Design review of an antibody Fv against ATG27

The starting design is an antibody Fv that sits over the N-terminal stretch of its target, autophagy-related protein 27 (ATG27) from Vanderwaltozyma polyspora. All structures and outcomes here are computed, and none has been measured at the bench.

Target: LKCANNRVLRKYHIDKHSAKKSVARDTPPSKTTEKWYVNPCEEHPADDIYDGCDKSDDICGIVMVDLPVFNKDPFVIKRIEATDMASFTATEESNALVLRYTGISWGQNMVAANIRYFCDKNSNEDEITSSIWANNDISIIIKGPSGCKK

Starting design: VH: QVQLVQSGAEVKKPGSSVKVSCKASGYTFTDYWMNWVRQAPGQGLEWIGIIYPGDSDTRYNAKFQGRVTITVDKSTTTAYMELSSLRSEDTAVYFCARLEFEGWYEYFDYWGQGTTVTVSS VL: DIQMTQSPSSLSASVGDRVTITCKASQSIRSYVAWYQQKPGKAPKFLIYAASSLQSGVPDRFSGSGSGTDFTLTISSLQPEDFATYFCQQYKSYPYTFGQGTKLEIK

Computed backbone of the complex, before any changes:
Amino acid sequence: LKCANNRVLRKYHIDKHSAKKSVARDTPPSKTTEKWYVNPCEEHPADDIYDGCDKSDDICGIVMVDLPVFNKDPFVIKRIEATDMASFTATEESNALVLRYTGISWGQNMVAANIRYFCDKNSNEDEITSSIWANNDISIIIKGPSGCKK
Amino acid sequence: QVQLVQSGAEVKKPGSSVKVSCKASGYTFTDYWMNWVRQAPGQGLEWIGIIYPGDSDTRYNAKFQGRVTITVDKSTTTAYMELSSLRSEDTAVYFCARLEFEGWYEYFDYWGQGTTVTVSS
Amino acid sequence: DIQMTQSPSSLSASVGDRVTITCKASQSIRSYVAWYQQKPGKAPKFLIYAASSLQSGVPDRFSGSGSGTDFTLTISSLQPEDFATYFCQQYKSYPYTFGQGTKLEIK
């Protein structure tokens, strides 16, 4: 009962939603694509999740590079998965619900993920509005119903 | 230290009701879910229901829905489980158990000593 | 409801033996399994959460493993105080359900 009995998460509509986003950036001579999937409560997995992600992932991130100058197919350079095996906390900060995952291994690095949920009562679905890397940590902002108190 | 102390053994007739108490001490009563679990003689464990004392949010195993009521008294830090329309198959040891969290994980970390309820004619 | 099926139902072993108890869920519960020890006339005692994480104070001869539907509890070198009944429990969904128990008897 992953989210139902948590002292913080039980106050929020987080158990009904998942979120996906694909973001492309031009970084000549390359193009970079980041694909994100966030589903911490596991109750509403997306029907069409990105290749290399699992529907049981809480967080899945895929970073791909396209090098057309070198006539190569796109390839994955970073894959991040956080499941219920990662260290996890839920807190409330400045009108945001914050999920922090730590101890996520990627190669020789340990990464952390911070998911901030802001309430949007005018939306029926969660939207990833930001995905920013800093100091080997990923910060994801989600706006939608999950960030709204019950 | 965390301690859950239950009321004493009960002998009941079929069709009657029993109310078992569980006095909690050594922690903030309203911050932890309280569960009721029973064990018939020589049998496994069966979950009855759960309550959050902070707001009385309550869930029951559908098997007991309609016959069980779980309540709390915050002033005495005591949880109660009342089972009505007793049958001989309700003969069991009844435990209260505190639910703890560790990240995403849940477990019953402290248990009461058990209350034997015997239903016989 | 998610059914938890333990095997064996009972087991006799000698001090020093390695003992393995298995638990199978009727559907995937990922790692949402806890293990308990219960001695006669006593309440259960919590041992392991998340299939494999030992509670503080539990001897390191106890270990757990598994994910999905198949889980194991292992005692690497059985001690006289390990005589008890062991239960697995799922907490993926309501109702919480327990395995029927494995009674461990020491020869």
């Amino acid at each position: 009962l992953k989210c139902a009995n948590n002292r913080v998460l039980r106050k929020y509509h987080i158990d009904k939603h998942s979120a996906k986003k694909s973001v492309a950036r031009d970084t000549p001579p390359s193009k970079t694509t980041e694909k994100w999937y966030v589903n911490p409560c596991e109750e509403h997995p997306a029907d069409d999740i990105y290749d290399g992600c699992d529907k049981s992932d809480d967080i899945c991130g895929i970073v791909m590079v396209d090098l057309p100058v070198f006539n190569k197919d796109p390839f994955v350079i970073k894959r991040i998965e956080a499941t219920d095996m990662a260290s996890f906390t839920a807190t409330e900060e400045s009108n945001a619900l914050v999920l922090r995952y730590t101890g996520i291994s990627w190669g020789q690095n340990m990464v952390a993920a911070n998911i901030r949920y802001f309430c949007d009562k005018n939306s029926n679905e969660d939207e990833i509005t930001s995905s920013i890397w800093a100091n080997n940590d990923i910060s994801i902002i989600i706006k939608g119903p999950s960030g709204c108190k019950k | 230290q965390v301690q859950l102390v239950q009321s004493g053994a009960e002998v009941k007739k079929p069709g009657s009701s029993v109310k078992v108490s569980c006095k909690a001490s050594g922690y903030t009563f309203t911050d932890y879910w309280m569960n009721w679990v029973r064990q018939a003689p020589g049998q496994g464990l069966e979950w009855i229901g759960i309550i959050y004392p902070g707001d009385s949010d309550t869930r029951y195993n559908a098997k007991f829905q309609g016959r069980v009521t779980i309540t709390v008294d915050k002033s005495t830090t005591t949880a109660y489980m009342e089972l009505s329309s007793l049958r001989s198959e309700d003969t069991a040891v009844y435990f209260c158990a505190r639910l703890e969290f560790e990240g995403w994980y849940e477990y019953f970390d402290y248990w009461g000593q058990g209350t034997t309820v015997t239903v016989s004619s | 409801d998610i059914q938890m099926t333990q095997s064996p139902s009972s087991l006799s072993a000698s001090v020093g033996d390695r003992v393995t108890i298995t638990c199978k869920a009727s559907q995937s519960i990922r790692s949402y399994v806890a293990w308990y020890q219960q001695k006669p006339g006593k309440a259960p005692k919590f041992l392991i959460y998340a299939a494999s994480s030992l509670q503080s104070g539990v001897p390191d001869r106890f270990s757990g493993s598994g994910s999905g539907t198949d889980f194991t509890l292992t005692i690497s070198s059985l001690q006289p105080e390990d005589f008890a009944t062991y239960f697995c429990q799922q907490y993926k969904s309501y109702p919480y359900t327990f395995g029927q128990g494995t009674k461990l008897e020491i020869k």

Binder residues are marked HC (heavy chain) or LC (light chain) and numbered sequentially along each chain. Target Asn5 is central, hydrogen bonding with HC Trp33, HC Glu106, LC Tyr94 and LC Tyr96. HC Trp104 reaches a largely hydrophobic patch around target Phe88 and Tyr101. Salt bridges link HC Asp55 and Asp57 to target Arg10, and LC Arg30 to target Glu42 and Asp84.

The first variant is HC W33I/Y52Q. Both original rings lie against target Arg10, and the tryptophan also bonds to the target's Asn5 backbone. The pair is predicted to be neutral and is not kept. HC Ile33 touches target Asn5 without that bond, HC Gln52 bonds to the target's Ala4 backbone, and the salt bridges to target Arg10 disappear. Gains and losses may cancel.

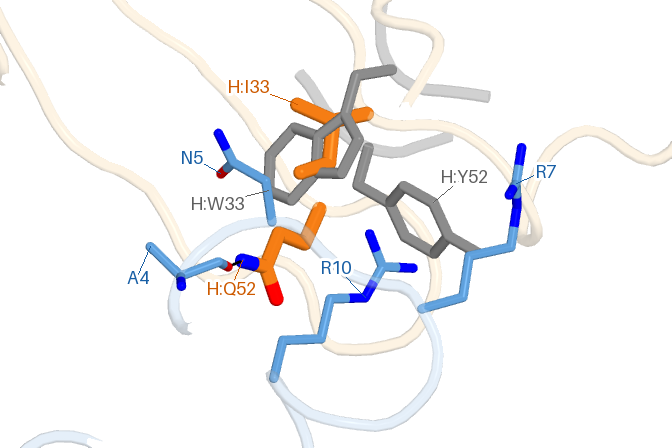
HC W33I/Y52Q near target Ala4, Asn5, Arg7 and Arg10, with old side chains gray, new ones orange and target residues blue. In every panel, a dashed line is a polar contact in that particular model; some don't hold up in repeat predictions, and the text doesn't count them.

HC F101Y/Y107A/Y110I changes a phenylalanine resting on target Asn5 and Asn6, along with two tyrosines that lack lasting target contact. The substitutions are predicted to be tolerated, and the start remains the incumbent, or best design so far. HC Tyr101 adds a hydrogen bond to the target's Arg7 backbone, perhaps offset by HC Trp104 losing touch with target Cys3 and Leu9.

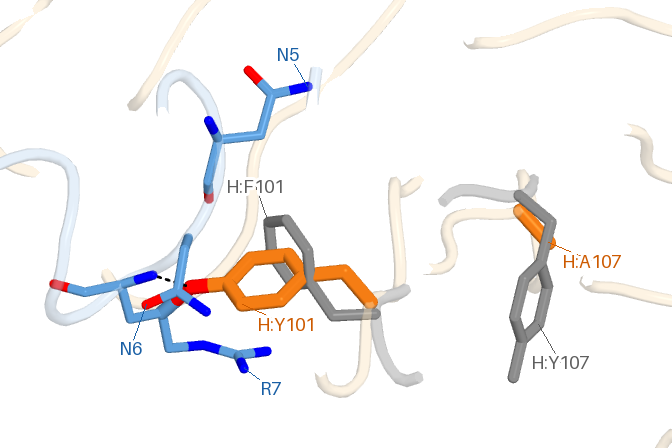
HC F101Y/Y107A with target Asn5, Asn6 and Arg7.

HC E106S with LC Y91W replaces a glutamate that hydrogen bonds to target Asn5 and a tyrosine whose backbone pairs with that of target Leu1. This variant is predicted to be severely damaging, and it cannot be placed reliably on the target. A lost hydrogen bond or crowding by the larger ring could be responsible, but there are no dependable contacts to check.

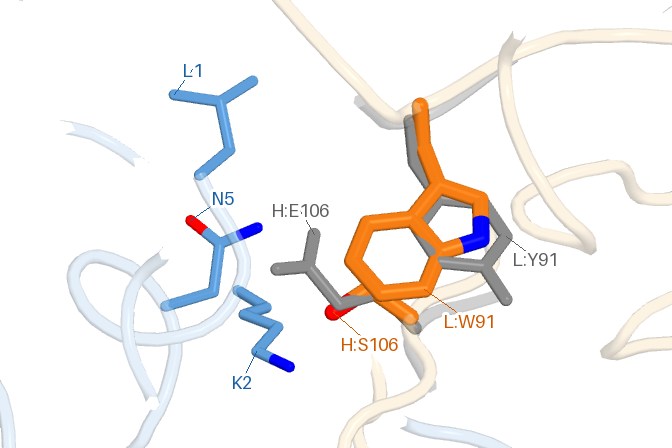
HC E106S and LC Y91W with target Leu1, Lys2 and Asn5.

HC F101H/Y107A/Y110I revisits the phenylalanine on target Asn5 and Asn6 and the same two noncontacting tyrosines. It outperforms the start in silico and becomes the incumbent. HC His101 keeps the old contacts, bonds to the target's Lys2 backbone and engages target Arg7 through its own backbone. Only this residue differs from the earlier triple substitution, so histidine is favored over tyrosine here, possibly because its smaller polar ring fits better beside the target backbone.

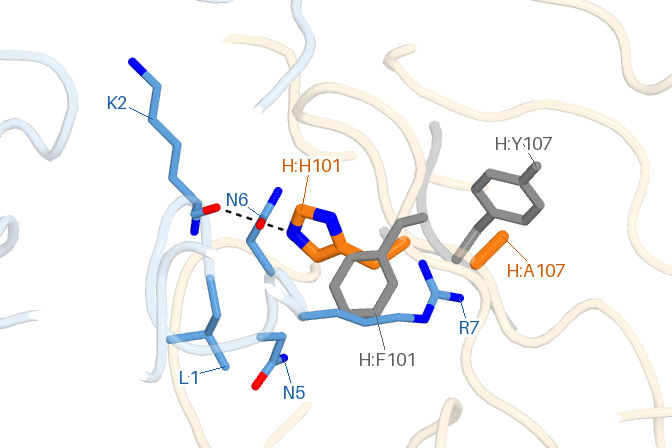
HC F101H/Y107A with target Leu1, Lys2, Asn5, Asn6 and Arg7.

HC D31E lengthens a residue whose backbone bonds to target Arg7. The computed effect is negligible, and the incumbent stays. HC Glu31 only grazes that arginine, while HC Glu102 forms a salt bridge with it, suggesting an exchange of partners without net gain.

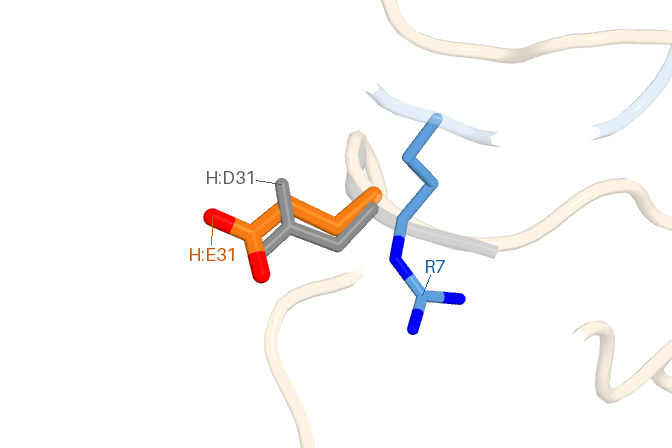
HC D31E beside target Arg7.

HC W104F/A107Y with LC A50K alters the tryptophan in the hydrophobic patch and two alanines with no regular target partner. The combination is computed to be favorable and is carried forward. HC Phe104 holds most of the patch, giving up target Leu9, and LC Lys50 lies against target Met85. The restored HC Tyr107 stays clear of the target. The lysine's reach may help, though its contribution is not isolated.

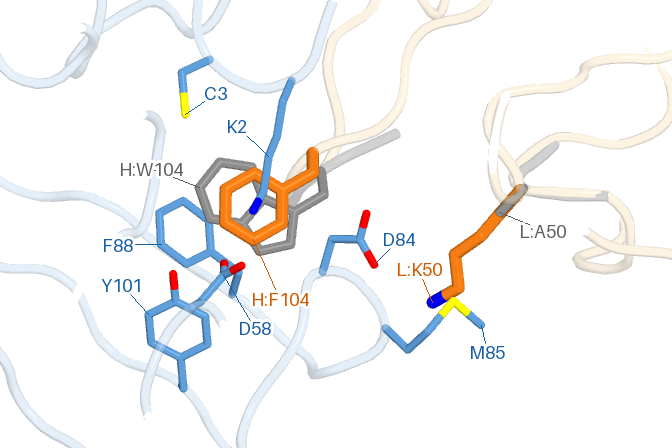
HC W104F and LC A50K with target Lys2, Asp84, Met85, Phe88 and Tyr101.

HC Y52W/F104W with LC K92Y changes the tyrosine on target Arg10, the phenylalanine in the patch and a lysine now salt-bridged to target Glu43. The variant is predicted to bind worse and is dropped. HC Trp52 stays on target Arg10, HC Trp104 extends to the target's Ala86 backbone, and LC Tyr92 merely brushes the target. Both the bridge to target Glu43 and that between LC Arg30 and target Asp84 are lost, which may outweigh the added packing.

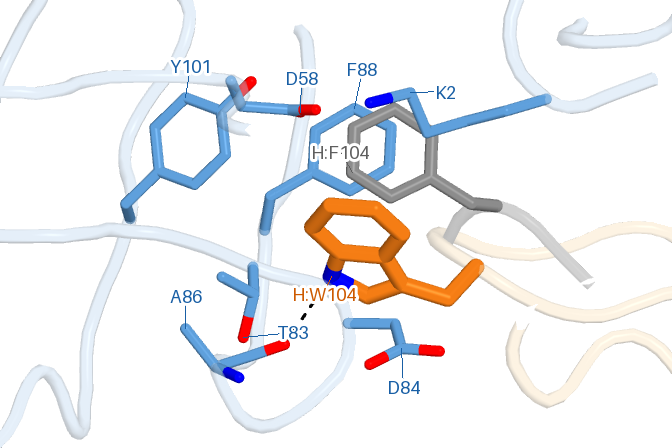
HC F104W with target Lys2, Asp58, Asp84, Ala86, Phe88 and Tyr101.

LC K92Y alone replaces the same lysine paired with target Glu43. It underperforms the incumbent in silico. The tyrosine makes a backbone-to-backbone bond with target Leu1, and LC Arg30 picks up target Glu42. In this background, these apparently do not make up for the lysine's salt bridge.

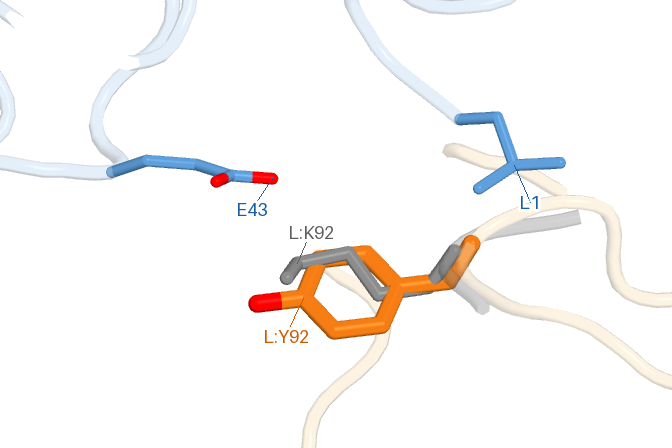
LC K92Y with target Leu1 and Glu43.

HC Y52W with LC Q55E/K92Y again alters the partners of target Arg10 and Glu43, plus a glutamine without stable target contact. The set is predicted to be neutral and is not adopted. HC Trp52 spans target Arg7 and Arg10, while LC Tyr92 bonds through its backbone to target Leu1. A broad aromatic face suits arginine and may compensate for the lost bridge, although LC Glu55 could also contribute indirectly.

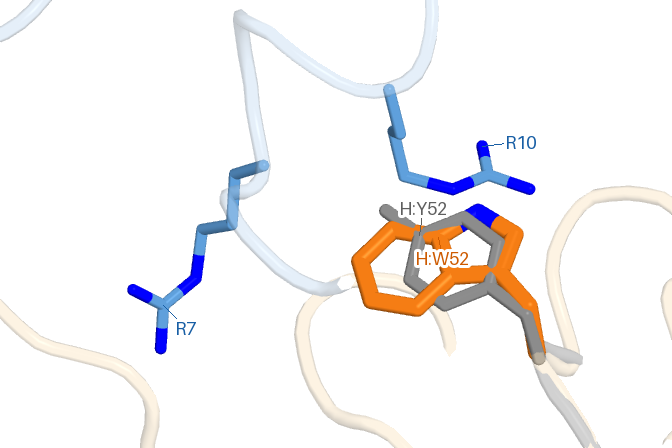
HC Y52W with target Arg7 and Arg10.

HC Y52W/H101V/F104W/Y105T changes, in order, residues touching target Arg10, target Asn5 and Asn6, the hydrophobic patch, and target Asp84. Together the substitutions are predicted to be beneficial, giving a new incumbent. HC Trp52 retains target Arg10, HC Val101 touches target Asn5 and bonds through its backbone to target Arg7, and HC Trp104 regains target Leu9. HC Thr105 loses the tyrosine's contacts. These modest shifts do not clearly explain the gain, and no single substitution can claim it.

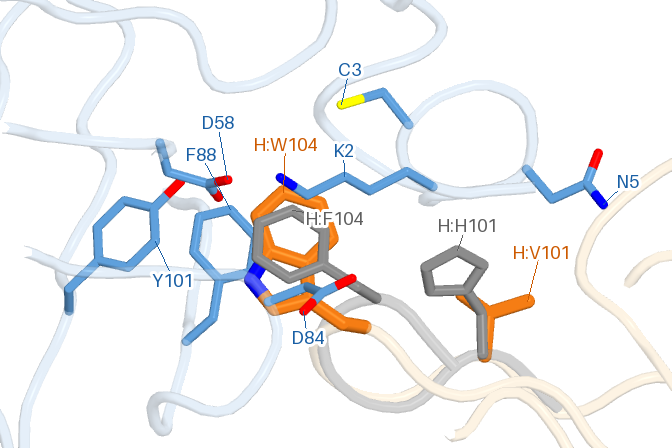
HC H101V/F104W with target Lys2, Cys3, Asn5, Asp84, Phe88 and Tyr101.

HC V101Q with LC K50I replaces the valine by target Asn5 and Arg7 and the lysine that touches target Met85 and bonds to its backbone. Predicted binding is about the same, so the incumbent stands. HC Gln101 adds a bond to the target's Arg7 backbone, while LC Ile50 makes no lasting contact. Gains at the glutamine and at LC Arg30 may balance that loss.

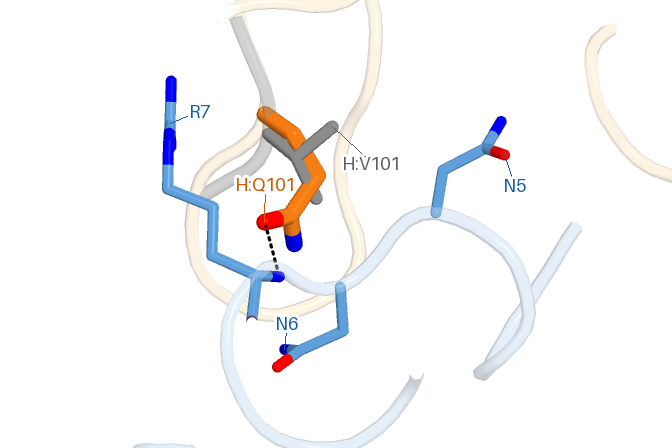
HC V101Q with target Asn5, Asn6 and Arg7.

LC K92Y returns in a background where the lysine has only a backbone bond to target Leu1. Here it is predicted to be tolerated, though it is not retained. Tyrosine preserves that bond, and there is no salt bridge to lose, which plausibly explains the contrast with the earlier single substitution.

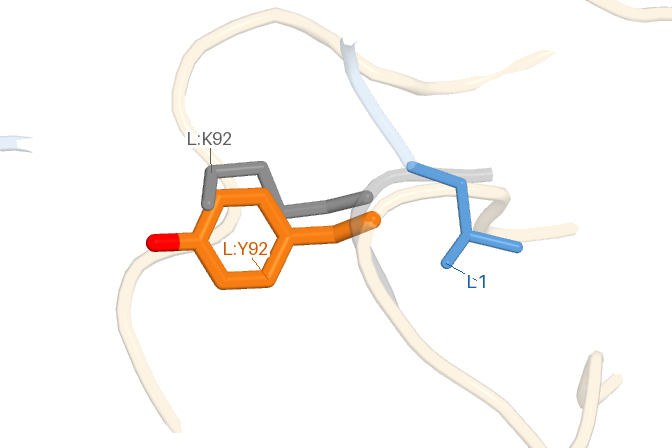
LC K92Y beside target Leu1.

HC I50Q/W104F changes an isoleucine at the fringe of target Asn5 and the tryptophan in the patch. The variant runs level with the incumbent in silico and is set aside. HC Gln50 remains marginal, and HC Phe104 releases target Cys3 and Leu9 but keeps Lys2, Asp84, Phe88 and Tyr101. The smaller ring seems sufficient for the core of the patch.

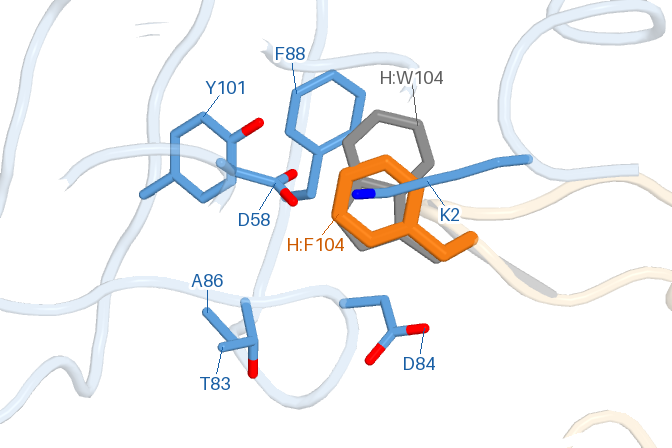
HC W104F with target Lys2, Asp84, Ala86, Phe88 and Tyr101.

HC I50Q/W104F/I110Y repeats those substitutions near target Asn5 and the patch, and also reverts a noncontacting isoleucine. It is predicted to be slightly advantageous and takes over as incumbent. Contacts resemble those of the previous variant, except that LC Lys50 stays against target Met85. HC Tyr110, the only sequence difference between the two, does not engage the target, so its small benefit may come from supporting the loop.

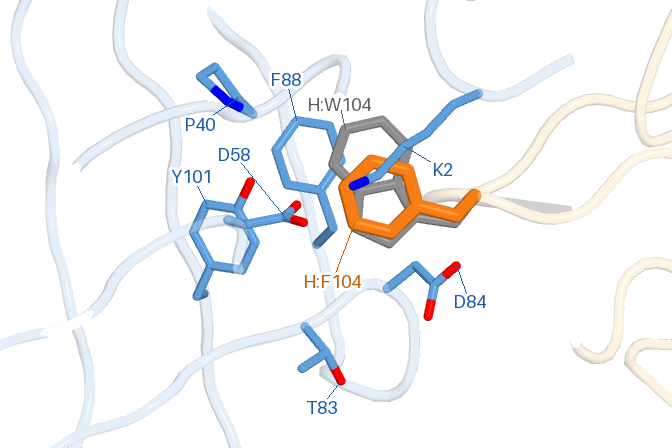
HC W104F with target Lys2, Pro40, Asp84, Phe88 and Tyr101.

HC D31Y/W33A with LC Y94Q replaces an aspartate grazing target Arg7 and two aromatics that hydrogen bond to target Asn5. The result is predicted to be deleterious. HC Tyr31 engages target Arg7, but HC Ala33 loses contact and LC Gln94 keeps only target Leu1. HC Glu106 also loses its bond to target Asn5. Although HC Trp52 now reaches that asparagine, disruption of the network around it is the likely cost.

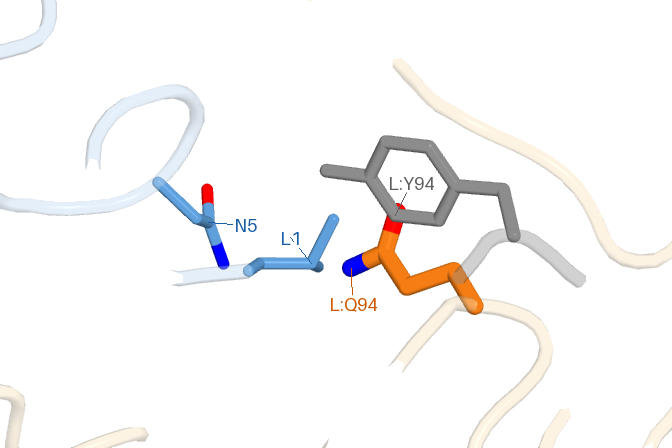
LC Y94Q with target Leu1 and Asn5.

LC V33L/A34N/K92Y alters two residues without sustained target contact and a lysine that now only skims target Leu1 and Glu42. The computed outcome is essentially unchanged, and the incumbent holds. LC Tyr92 makes the backbone bond to target Leu1 and the other two stay out of contact, consistent with a largely undisturbed interface.

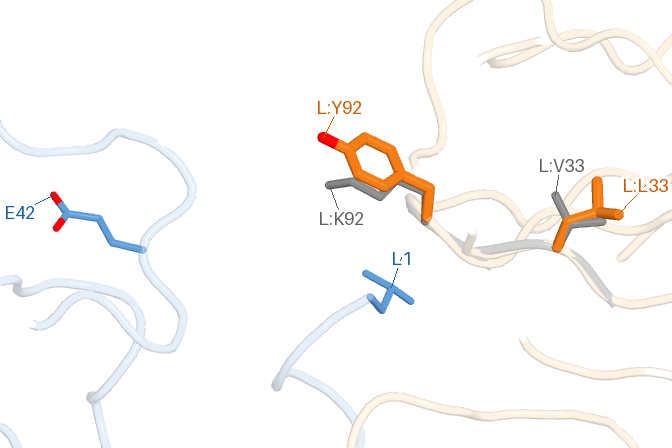
LC V33L/K92Y with target Leu1 and Glu42.

The best design overall is the incumbent produced by HC I50Q/W104F/I110Y. After reversions, it differs from the start by HC I50Q/Y52W/F101V/W104F/Y105T and LC A50K. It far outperforms the start in silico, and its interface is predicted with confidence.

Final design: VH: QVQLVQSGAEVKKPGSSVKVSCKASGYTFTDYWMNWVRQAPGQGLEWIGQIWPGDSDTRYNAKFQGRVTITVDKSTTTAYMELSSLRSEDTAVYFCARLEVEGFTEYFDYWGQGTTVTVSS VL: DIQMTQSPSSLSASVGDRVTITCKASQSIRSYVAWYQQKPGKAPKFLIYKASSLQSGVPDRFSGSGSGTDFTLTISSLQPEDFATYFCQQYKSYPYTFGQGTKLEIK

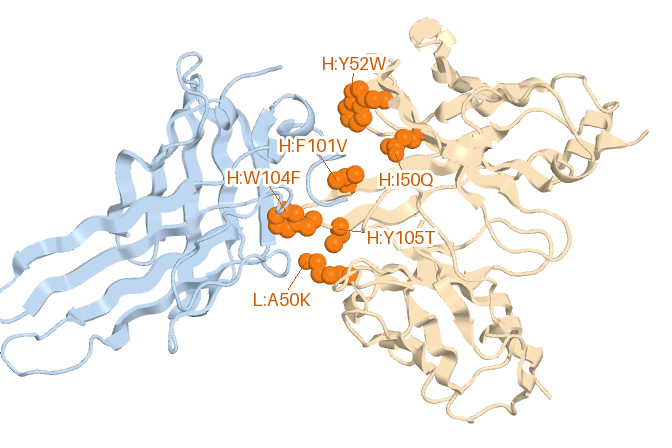
The final complex, with the target pale blue, the binder pale orange and side chains that differ from the start as orange spheres.

The predictions favor a binder that surrounds target Asn5 with hydrogen-bonding side chains, here HC Trp33, HC Glu106, LC Tyr94 and LC Tyr96, while the LC Tyr91 backbone holds target Leu1. An aromatic at HC 104 covers target Phe88 and Tyr101, with either phenylalanine or tryptophan serving. Target Arg10 is met by an aromatic at HC 52 and acids at HC 55 and 57, and target Asp84 by LC Arg30 and Tyr32. Histidine or valine at HC 101 and lysine at LC 50 accompany predicted gains, although neither position is strict, and tyrosine at HC 110 is mildly preferred in the final background.

The predictions argue against removing several partners of target Asn5 at once, against combining a small residue at HC 106 with a bulkier one at LC 91, and against replacing LC Lys92 without compensation where it forms a salt bridge.